# Reading a Helical Binder Against a MerR-Family Regulator

The target surface in these notes is a mixed one. A tyrosine and a tryptophan sit side by side on a helix, with basic residues close by and a short loop at the edge offering backbone and small side chains. The target is a bacterial MerR-family transcriptional regulator, a family of DNA-binding proteins, and the binder is a 65-residue helical miniprotein. Structures and outcomes alike were computed: each verdict on binding rests on how the interface scored in a predicted structure, and nothing was measured.

Target sequence: MPYKKPNIEKIHFPIGEVAEMLNVAPSVLRYWEKEFSIIKPFKNAKGNRYYTNKDIDNLKLIQYLLKQKGLTIEGAKHYIKNKNESRLDKQVSIISKLNNIKQELIEIKNNLNLLNIRNSNEQKQE

Starting binder sequence: NRRAYYRRLPRRLYNRAMRNGGEMSPQEEQEMDAAFDALEEEEAEGGDDEDEEEERRRRRRRRRQ

Predicted structure:
Amino acid sequence: MPYKKPNIEKIHFPIGEVAEMLNVAPSVLRYWEKEFSIIKPFKNAKGNRYYTNKDIDNLKLIQYLLKQKGLTIEGAKHYIKNKNESRLDKQVSIISKLNNIKQELIEIKNNLNLLNIRNSNEQKQE
Amino acid sequence: NRRAYYRRLPRRLYNRAMRNGGEMSPQEEQEMDAAFDALEEEEAEGGDDEDEEEERRRRRRRRRQ
């Protein structure tokens, strides 16, 4: 048997296996395929669906948006469309990180101003 | 007509499942899969681009004027 690598590391996953990974019904995955254009699984000649790791990552994002963030399908579509339409997607990510660093620096500056007050309050000797 | 039913039923079942935390009964899954299978069979046999057909209609309207 010549091909060992495909047995060891799958690059394509059938819908049943993906449904188990995400803990959802397979029909939910088919519904998301119809609603979200970013989901384009490979279909073989028999019509069986196979998902790549990229497809699975996109499905996990959709699940997160719908289940954990509580977005509607239209809200999740909007989120994904903005991310997909932005050729500045990497620039937006960098700007977000810069804003987080800026806020952390502001907090450090404020904490330095408050250290004198906290040192007075932190003397708990019982 | 039939196409509208097969699109409306999955949306209805999906919305109900999401209100119940994403769970679906085995019967609801079977109904939803059957609707999707019917839609896929129609698309495989004669799936056409609706955008192309709508564009043809627009060109014919211009010719009428």

In the starting model, helix 1 of the binder laid Pro10, Arg11 and Tyr14 against the target's Tyr31. Tyr14 also reached Val28, Trp32 and Ile73, with a hydrogen bond to Trp32. Helix 2 brought acids to the target's basic residues: Asp33, Asp37 and Glu40 to Arg30, and Glu43 to Lys34. Between the helices, the loop residue Met24 packed on Ala25. Each design below was compared with the baseline, the best design so far.

## 1. Arg11 and Leu39

Valine in place of Arg11 and glutamate in place of Leu39, applied to this binder, yielded a predicted binder equivalent to the baseline. Valine still packed on the target's Tyr31, as Arg11 had. Leu39 had only grazed the target's Lys34, whereas the glutamate formed a salt bridge with it. Glu43 already paired with that lysine, so a second acid may have added little. The baseline stayed as it was.

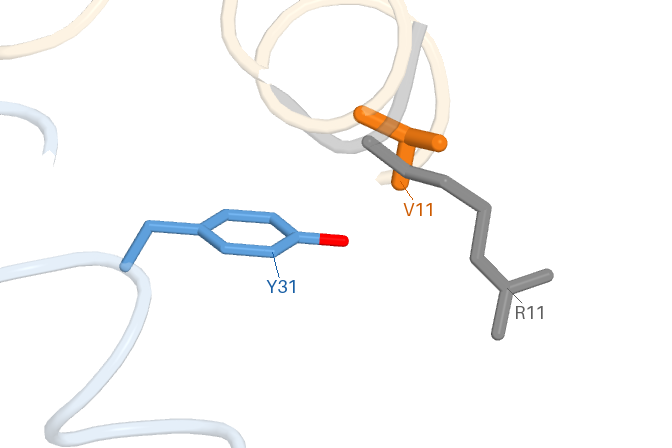
Valine in place of Arg11 near the target's Tyr31, with the old side chain in gray, the new one in orange and the target in blue. Here and below, any dashes link polar atoms that lie close in one sampled model; some don't hold up in repeat predictions, and the text doesn't count them.

## 2. Arg56

Our model estimated that aspartate in place of Arg56 did not change binding. This helix 3 position had no steady contact with the target before or after the mutation. Even a reversal of charge probably counts for little where nothing is touched. Arg56 was kept.

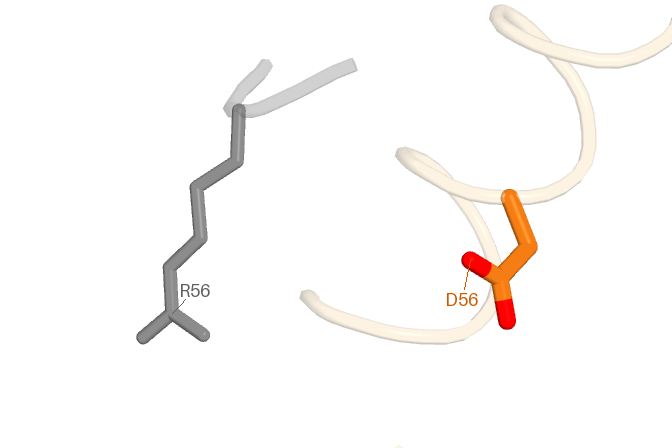
Aspartate in place of Arg56, with no target residue close enough to be drawn.

## 3. Glu23 and Phe36

Evaluated: glutamine in place of Glu23 and leucine in place of Phe36. This binder was predicted to bind more strongly than the baseline. In the loop, Glu23 had made no steady contact, while the glutamine hydrogen-bonded to the target's Asn23, including its backbone. On helix 2, Phe36 had packed on Arg30, Tyr31 and Lys34, and leucine kept only Arg30. Glu29 gained a hydrogen bond to Ser27, while Arg11 and Met32 lost Tyr31. The new polar contacts may have outweighed the lost packing, but the pair cannot be separated. Both mutations entered the baseline.

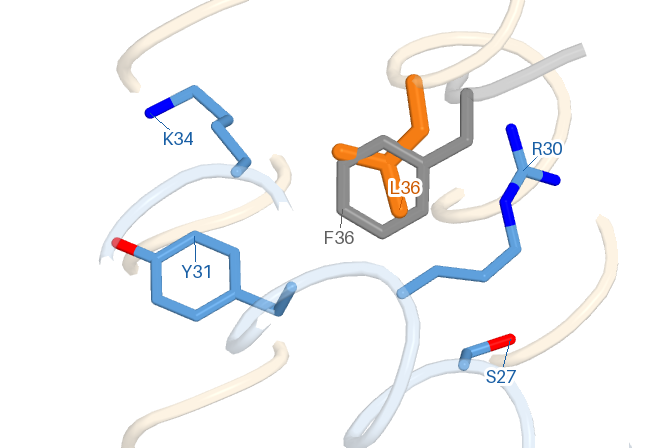
Leucine in place of Phe36, with the target's Ser27, Arg30, Tyr31 and Lys34.

## 4. Arg59

Following alanine in place of Arg59, this binder was predicted to bind the target as tightly as the baseline. Like Arg56, this helix 3 residue had no steady target contact, and neither did the alanine. Removing a charge outside the interface appeared to cost nothing. The baseline did not change.

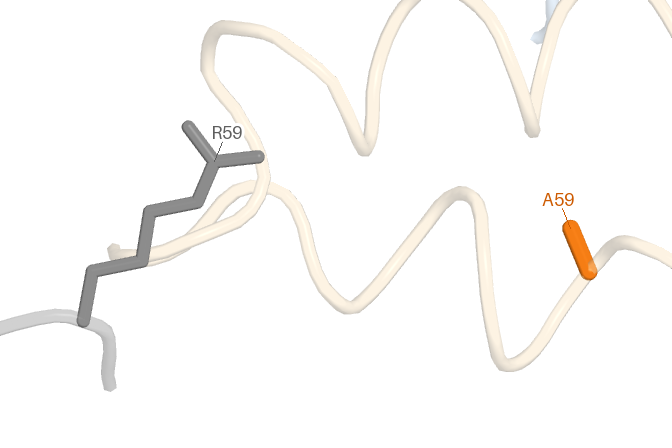
Alanine in place of Arg59, with no target residue close enough to be drawn.

## 5. Met24

Leucine in place of Met24, applied to this binder, yielded a looser predicted binder of the target. Met24 had packed on Ala25, and leucine only brushed Ala25 and Ser27. Nearby, Met18 lost Trp32, the backbone of Gly21 lost its hydrogen bond to Lys67, and Gln23 lost its bond to Asn23. Both side chains are nonpolar, so these wider losses may matter more than the swap itself. Met24 stayed.

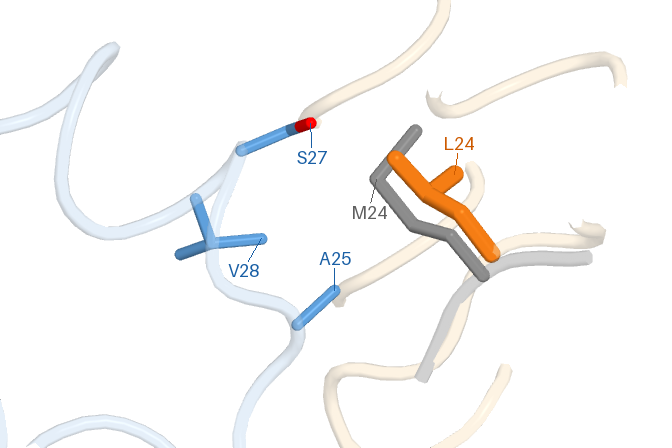
Leucine in place of Met24, with the target's Ala25, Ser27 and Val28.

## 6. Tyr14 and Glu29

Our model estimated that isoleucine in place of Tyr14 and leucine in place of Glu29 diminished binding. Isoleucine still packed on the target's Val28, Tyr31 and Ile73 but lost Trp32 entirely, both packing and hydrogen bond. Leucine kept Ala25 but gave up the hydrogen bond that Glu29 had made to Ser27. The backbones of Gly21 and Gly22 also lost their bonds to Lys67 and Ala25. Each mutation replaced a polar group with a purely nonpolar one, a likely cost, though the shares are unknown. Neither was carried forward.

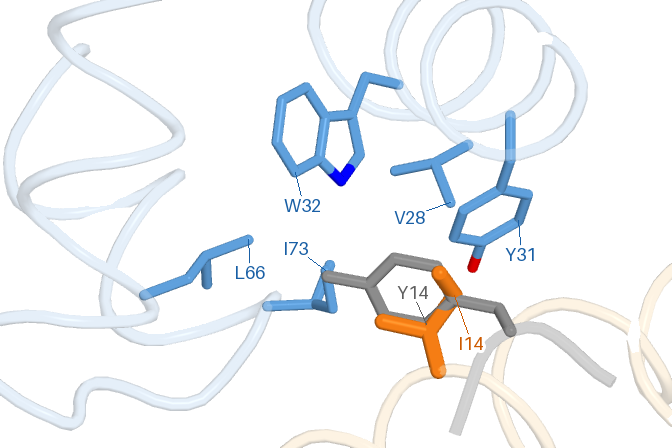
Isoleucine in place of Tyr14, with the target's Val28, Tyr31, Trp32, Leu66 and Ile73.

## 7. Asp33

Evaluated: glutamine in place of Asp33. This binder was predicted to bind far more weakly than the baseline. On helix 2, Asp33 had formed a salt bridge with the target's Arg30 and a hydrogen bond to Ser27. The model did not settle on a reliable placement for the variant, so its new contacts cannot be read. Glutamine is neutral and cannot replace the charge pairing with Arg30, which is the likeliest reason. Asp33 was retained.

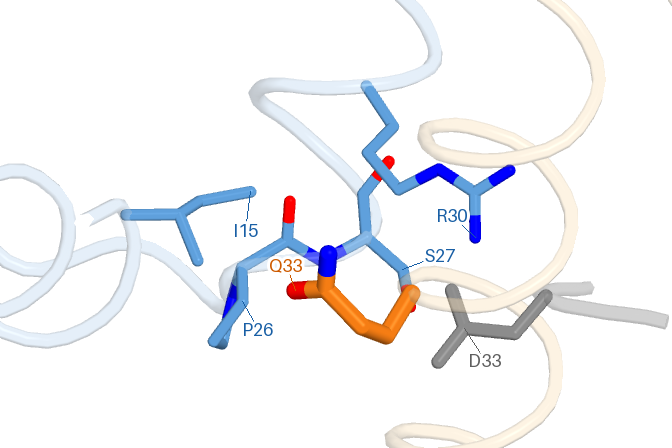
Glutamine in place of Asp33, with the target's Ile15, Pro26, Ser27 and Arg30.

## 8. Met32 and Leu36

Following phenylalanine in place of both Met32 and Leu36, this binder was predicted to bind the target as tightly as the baseline. Phe32 kept Ser27 and added Tyr31; Phe36 kept Arg30 and added Tyr31 and Lys34. Pro10, however, lost its packing on Tyr31, which may have offset the extra aromatic contact. The baseline kept Met32 and Leu36.

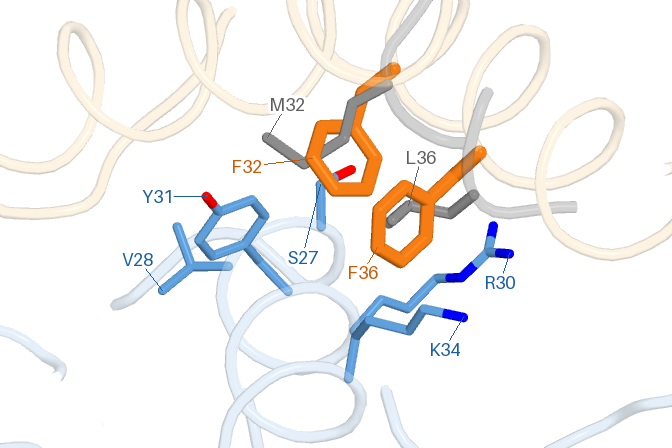
Phenylalanine in place of Met32 and Leu36, with the target's Ser27, Val28, Arg30, Tyr31 and Lys34.

## 9. Pro10 and Leu13

Valine in place of Pro10 and phenylalanine in place of Leu13, applied to this binder, yielded a tighter predicted binder of the target. Valine packed on Tyr31 just as proline had, and position 13 had no steady contact either way. The shifts were on helix 2: Met32 reached Tyr31, Leu36 reached Ser27, and Glu29 exchanged its contacts with Ala25 and Ser27 for packing on Pro26. These contacts do not clearly explain the gain. Both mutations joined the baseline.

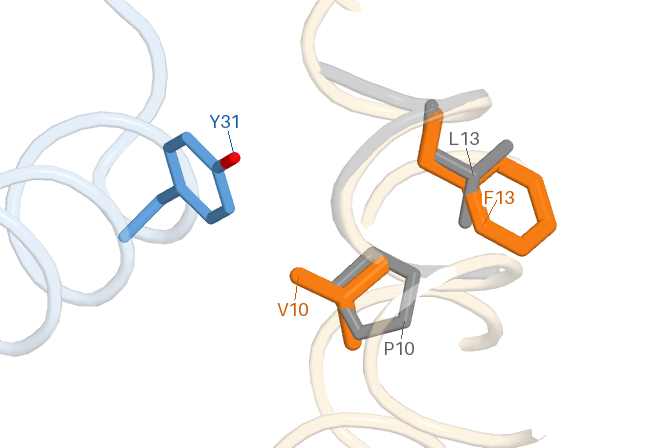
Valine in place of Pro10 and phenylalanine in place of Leu13, with the target's Tyr31.

## 10. Glu29

Our model estimated that aspartate in place of Glu29 boosted binding. Glu29 had packed on Pro26, whereas the aspartate hydrogen-bonded to Ser27, including its backbone. Asp33 gave up its own bond to Ser27 but added packing on Arg30, and Gln23 packed on Asn23. The charge was unchanged, so the shorter side chain probably suits Ser27 better. Asp29 became part of the baseline.

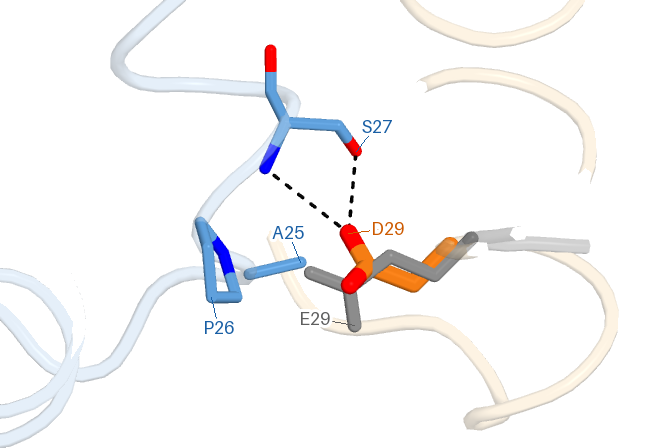
Aspartate in place of Glu29, with the target's Ala25, Pro26 and Ser27.

## 11. Tyr14 and Arg56

Evaluated: histidine in place of Tyr14 and aspartate in place of Arg56. This binder was predicted to bind more weakly than the baseline. Histidine kept Tyr31, Ile73 and Trp32, including the hydrogen bond to Trp32, but lost Val28. Glu40 also lost its salt bridge with Arg49. Position 56 again touched nothing, and its aspartate had made no predicted difference alone in an earlier baseline. The smaller, more polar histidine ring is therefore the likelier cause. Neither mutation was kept.

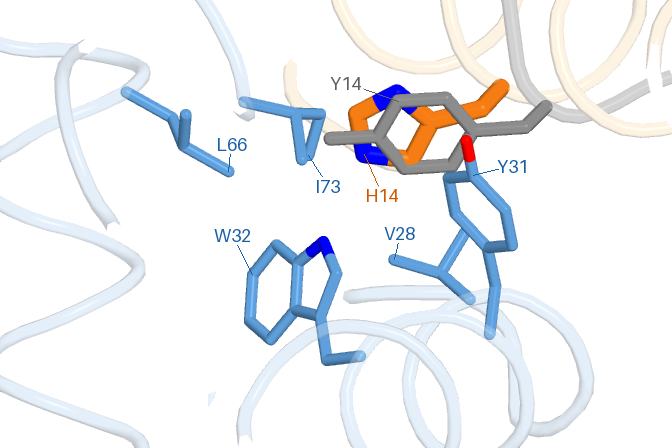
Histidine in place of Tyr14, with the target's Val28, Tyr31, Trp32, Leu66 and Ile73.

## 12. Met32

Following tryptophan in place of Met32, this binder was predicted to bind the target far less tightly. The new side chain kept Ser27 and Tyr31 and added the target's Val28. Meanwhile Tyr14 lost Val28, and Gln23 lost its packing on Asn23. The bulky ring may have crowded Tyr14, although the contacts alone hardly account for so large a drop. Met32 remained.

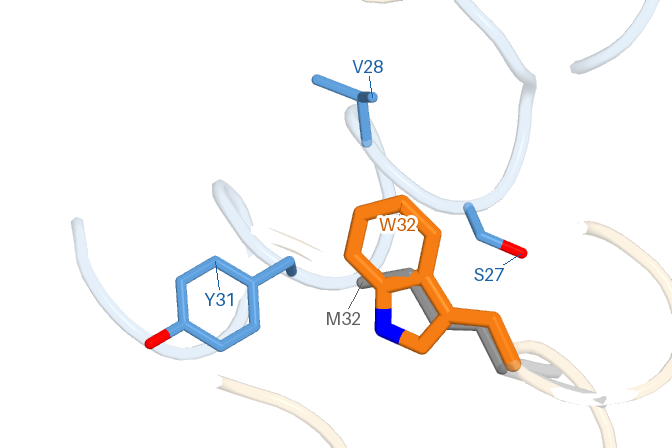
Tryptophan in place of Met32, with the target's Ser27, Val28 and Tyr31.

## 13. Tyr14

Phenylalanine in place of Tyr14, applied to this binder, yielded a looser predicted binder of the target. Phenylalanine packed on the same four residues, Val28, Tyr31, Trp32 and Ile73. Only the hydrogen bond to Trp32 disappeared, because phenylalanine has no hydroxyl. That missing bond is the natural explanation. Tyr14 stayed in the baseline.

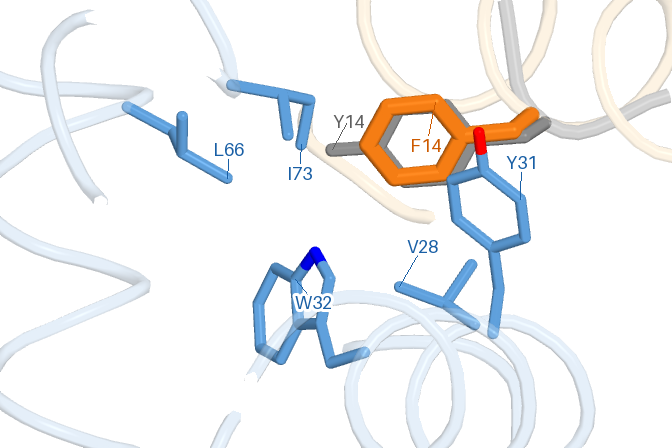
Phenylalanine in place of Tyr14, with the target's Val28, Tyr31, Trp32, Leu66 and Ile73.

## 14. Gly22

Our model estimated that tryptophan in place of Gly22 diminished binding. The backbone hydrogen bonding with Ala25 survived, and the new ring packed on Val24, Val28, Trp32, Leu66 and Lys67. In exchange, Met18 lost Trp32 and Lys67, and the backbone of Gly21 lost its bond to Lys67. The large side chain probably displaced contacts that were already working. Gly22 was kept.

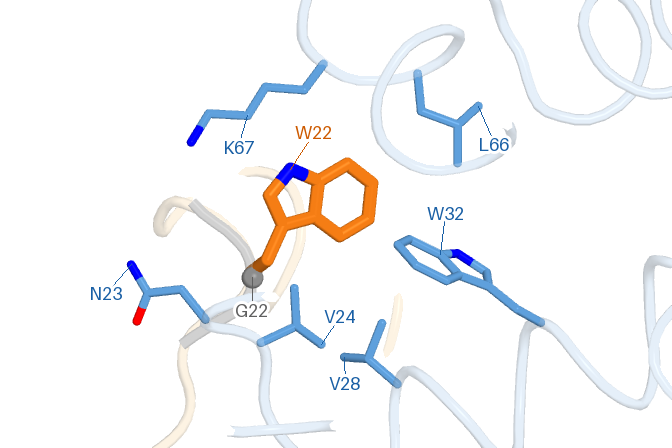
Tryptophan in place of Gly22, with the target's Asn23, Val24, Val28, Trp32, Leu66 and Lys67.

## 15. Ala4 and Met24

Evaluated: leucine in place of both Ala4 and Met24. This binder was predicted to bind as strongly as the baseline. Position 4 had no steady contact before or after. At position 24, leucine packed on Ala25 as methionine had, unlike in design 5, where that contact weakened. One nonpolar side chain seems to have stood in for the other. The baseline was unchanged.

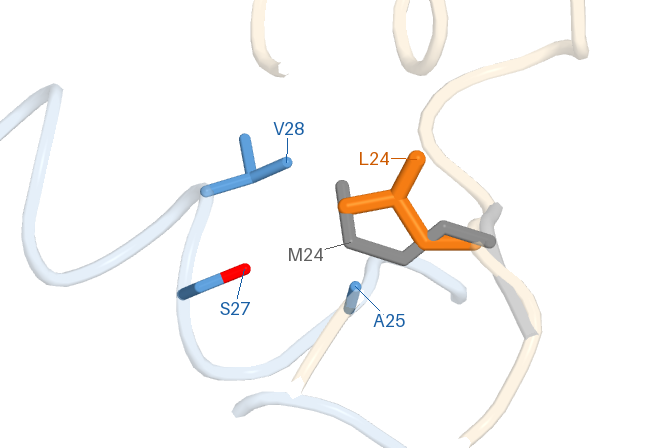
Leucine in place of Met24, with the target's Ala25, Ser27 and Val28.

## 16. Arg11 and Met32

Following asparagine in place of Arg11 and tryptophan in place of Met32, this binder was predicted to bind the target far less tightly. Arg11 had barely met Tyr31, while asparagine packed on it and hydrogen-bonded to it. The tryptophan again reached Val28, and Tyr14 again lost it. Tryptophan alone had brought a similarly large drop, so it is the likelier cause, and the asparagine's new contacts did not make up for it. Neither mutation was carried forward.

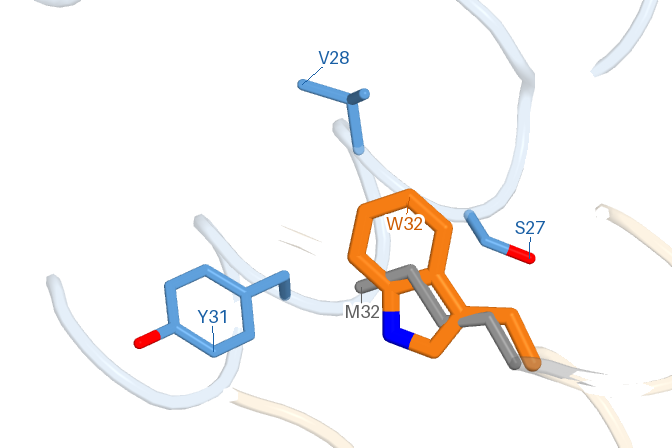
Tryptophan in place of Met32, with the target's Ser27, Val28 and Tyr31.

## 17. Met24

Leucine in place of Met24, applied to this binder, yielded a predicted binder equivalent to the baseline. Leucine packed on Ala25, as methionine had, and no other contact changed. With the contact preserved, similar nonpolar character probably sufficed. Met24 stayed.

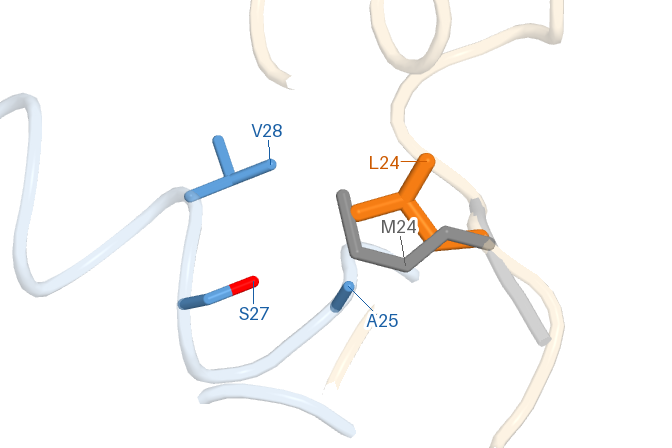
Leucine in place of Met24, with the target's Ala25, Ser27 and Val28.

## The final design

The best design was the baseline set in design 10, carrying Val10, Phe13, Gln23, Asp29 and Leu36. It was predicted to bind far more tightly than the starting binder.

Final binder sequence: NRRAYYRRLVRRFYNRAMRNGGQMSPQEDQEMDAALDALEEEEAEGGDDEDEEEERRRRRRRRRQ

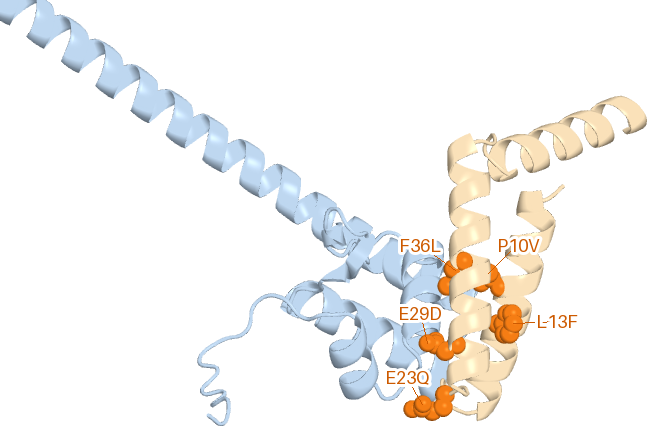
The whole final complex, with the target in pale blue, the binder in pale orange and the side chains that differ from the start as orange spheres.

## What this target wants from a binder

The predictions favor a tyrosine at position 14, set among the target's Val28, Tyr31, Trp32 and Ile73. It needs both an aromatic ring and a hydroxyl: phenylalanine alone lowered predicted binding, and isoleucine and histidine did so in paired designs.

Helix 2 should present acids to the target's basic residues. Asp33 faces Arg30, and losing its charge brought a large predicted drop. Asp37, Glu40 and Glu43 make similar salt bridges but were never tested. At position 29, a short acid that reaches Ser27 was favored over glutamate.

Position 32 suits a medium-sized nonpolar side chain. Tryptophan was strongly disfavored there, while phenylalanine was tolerated alongside a second mutation. Position 24 needs a nonpolar side chain on Ala25; leucine matched methionine in the later baseline, though not in the earlier one. Gly22 is best left small, since its backbone meets Ala25 and a bulky replacement disturbed its neighbors.

Gln23 with Leu36, and Val10 with Phe13, were each favored as pairs, so their separate shares remain open. Changes at positions 56 and 59, which touch nothing, made no predicted difference on their own. For this target, the predictions favor keeping the tyrosine and the well-placed acids, and avoiding bulk that pushes working contacts aside.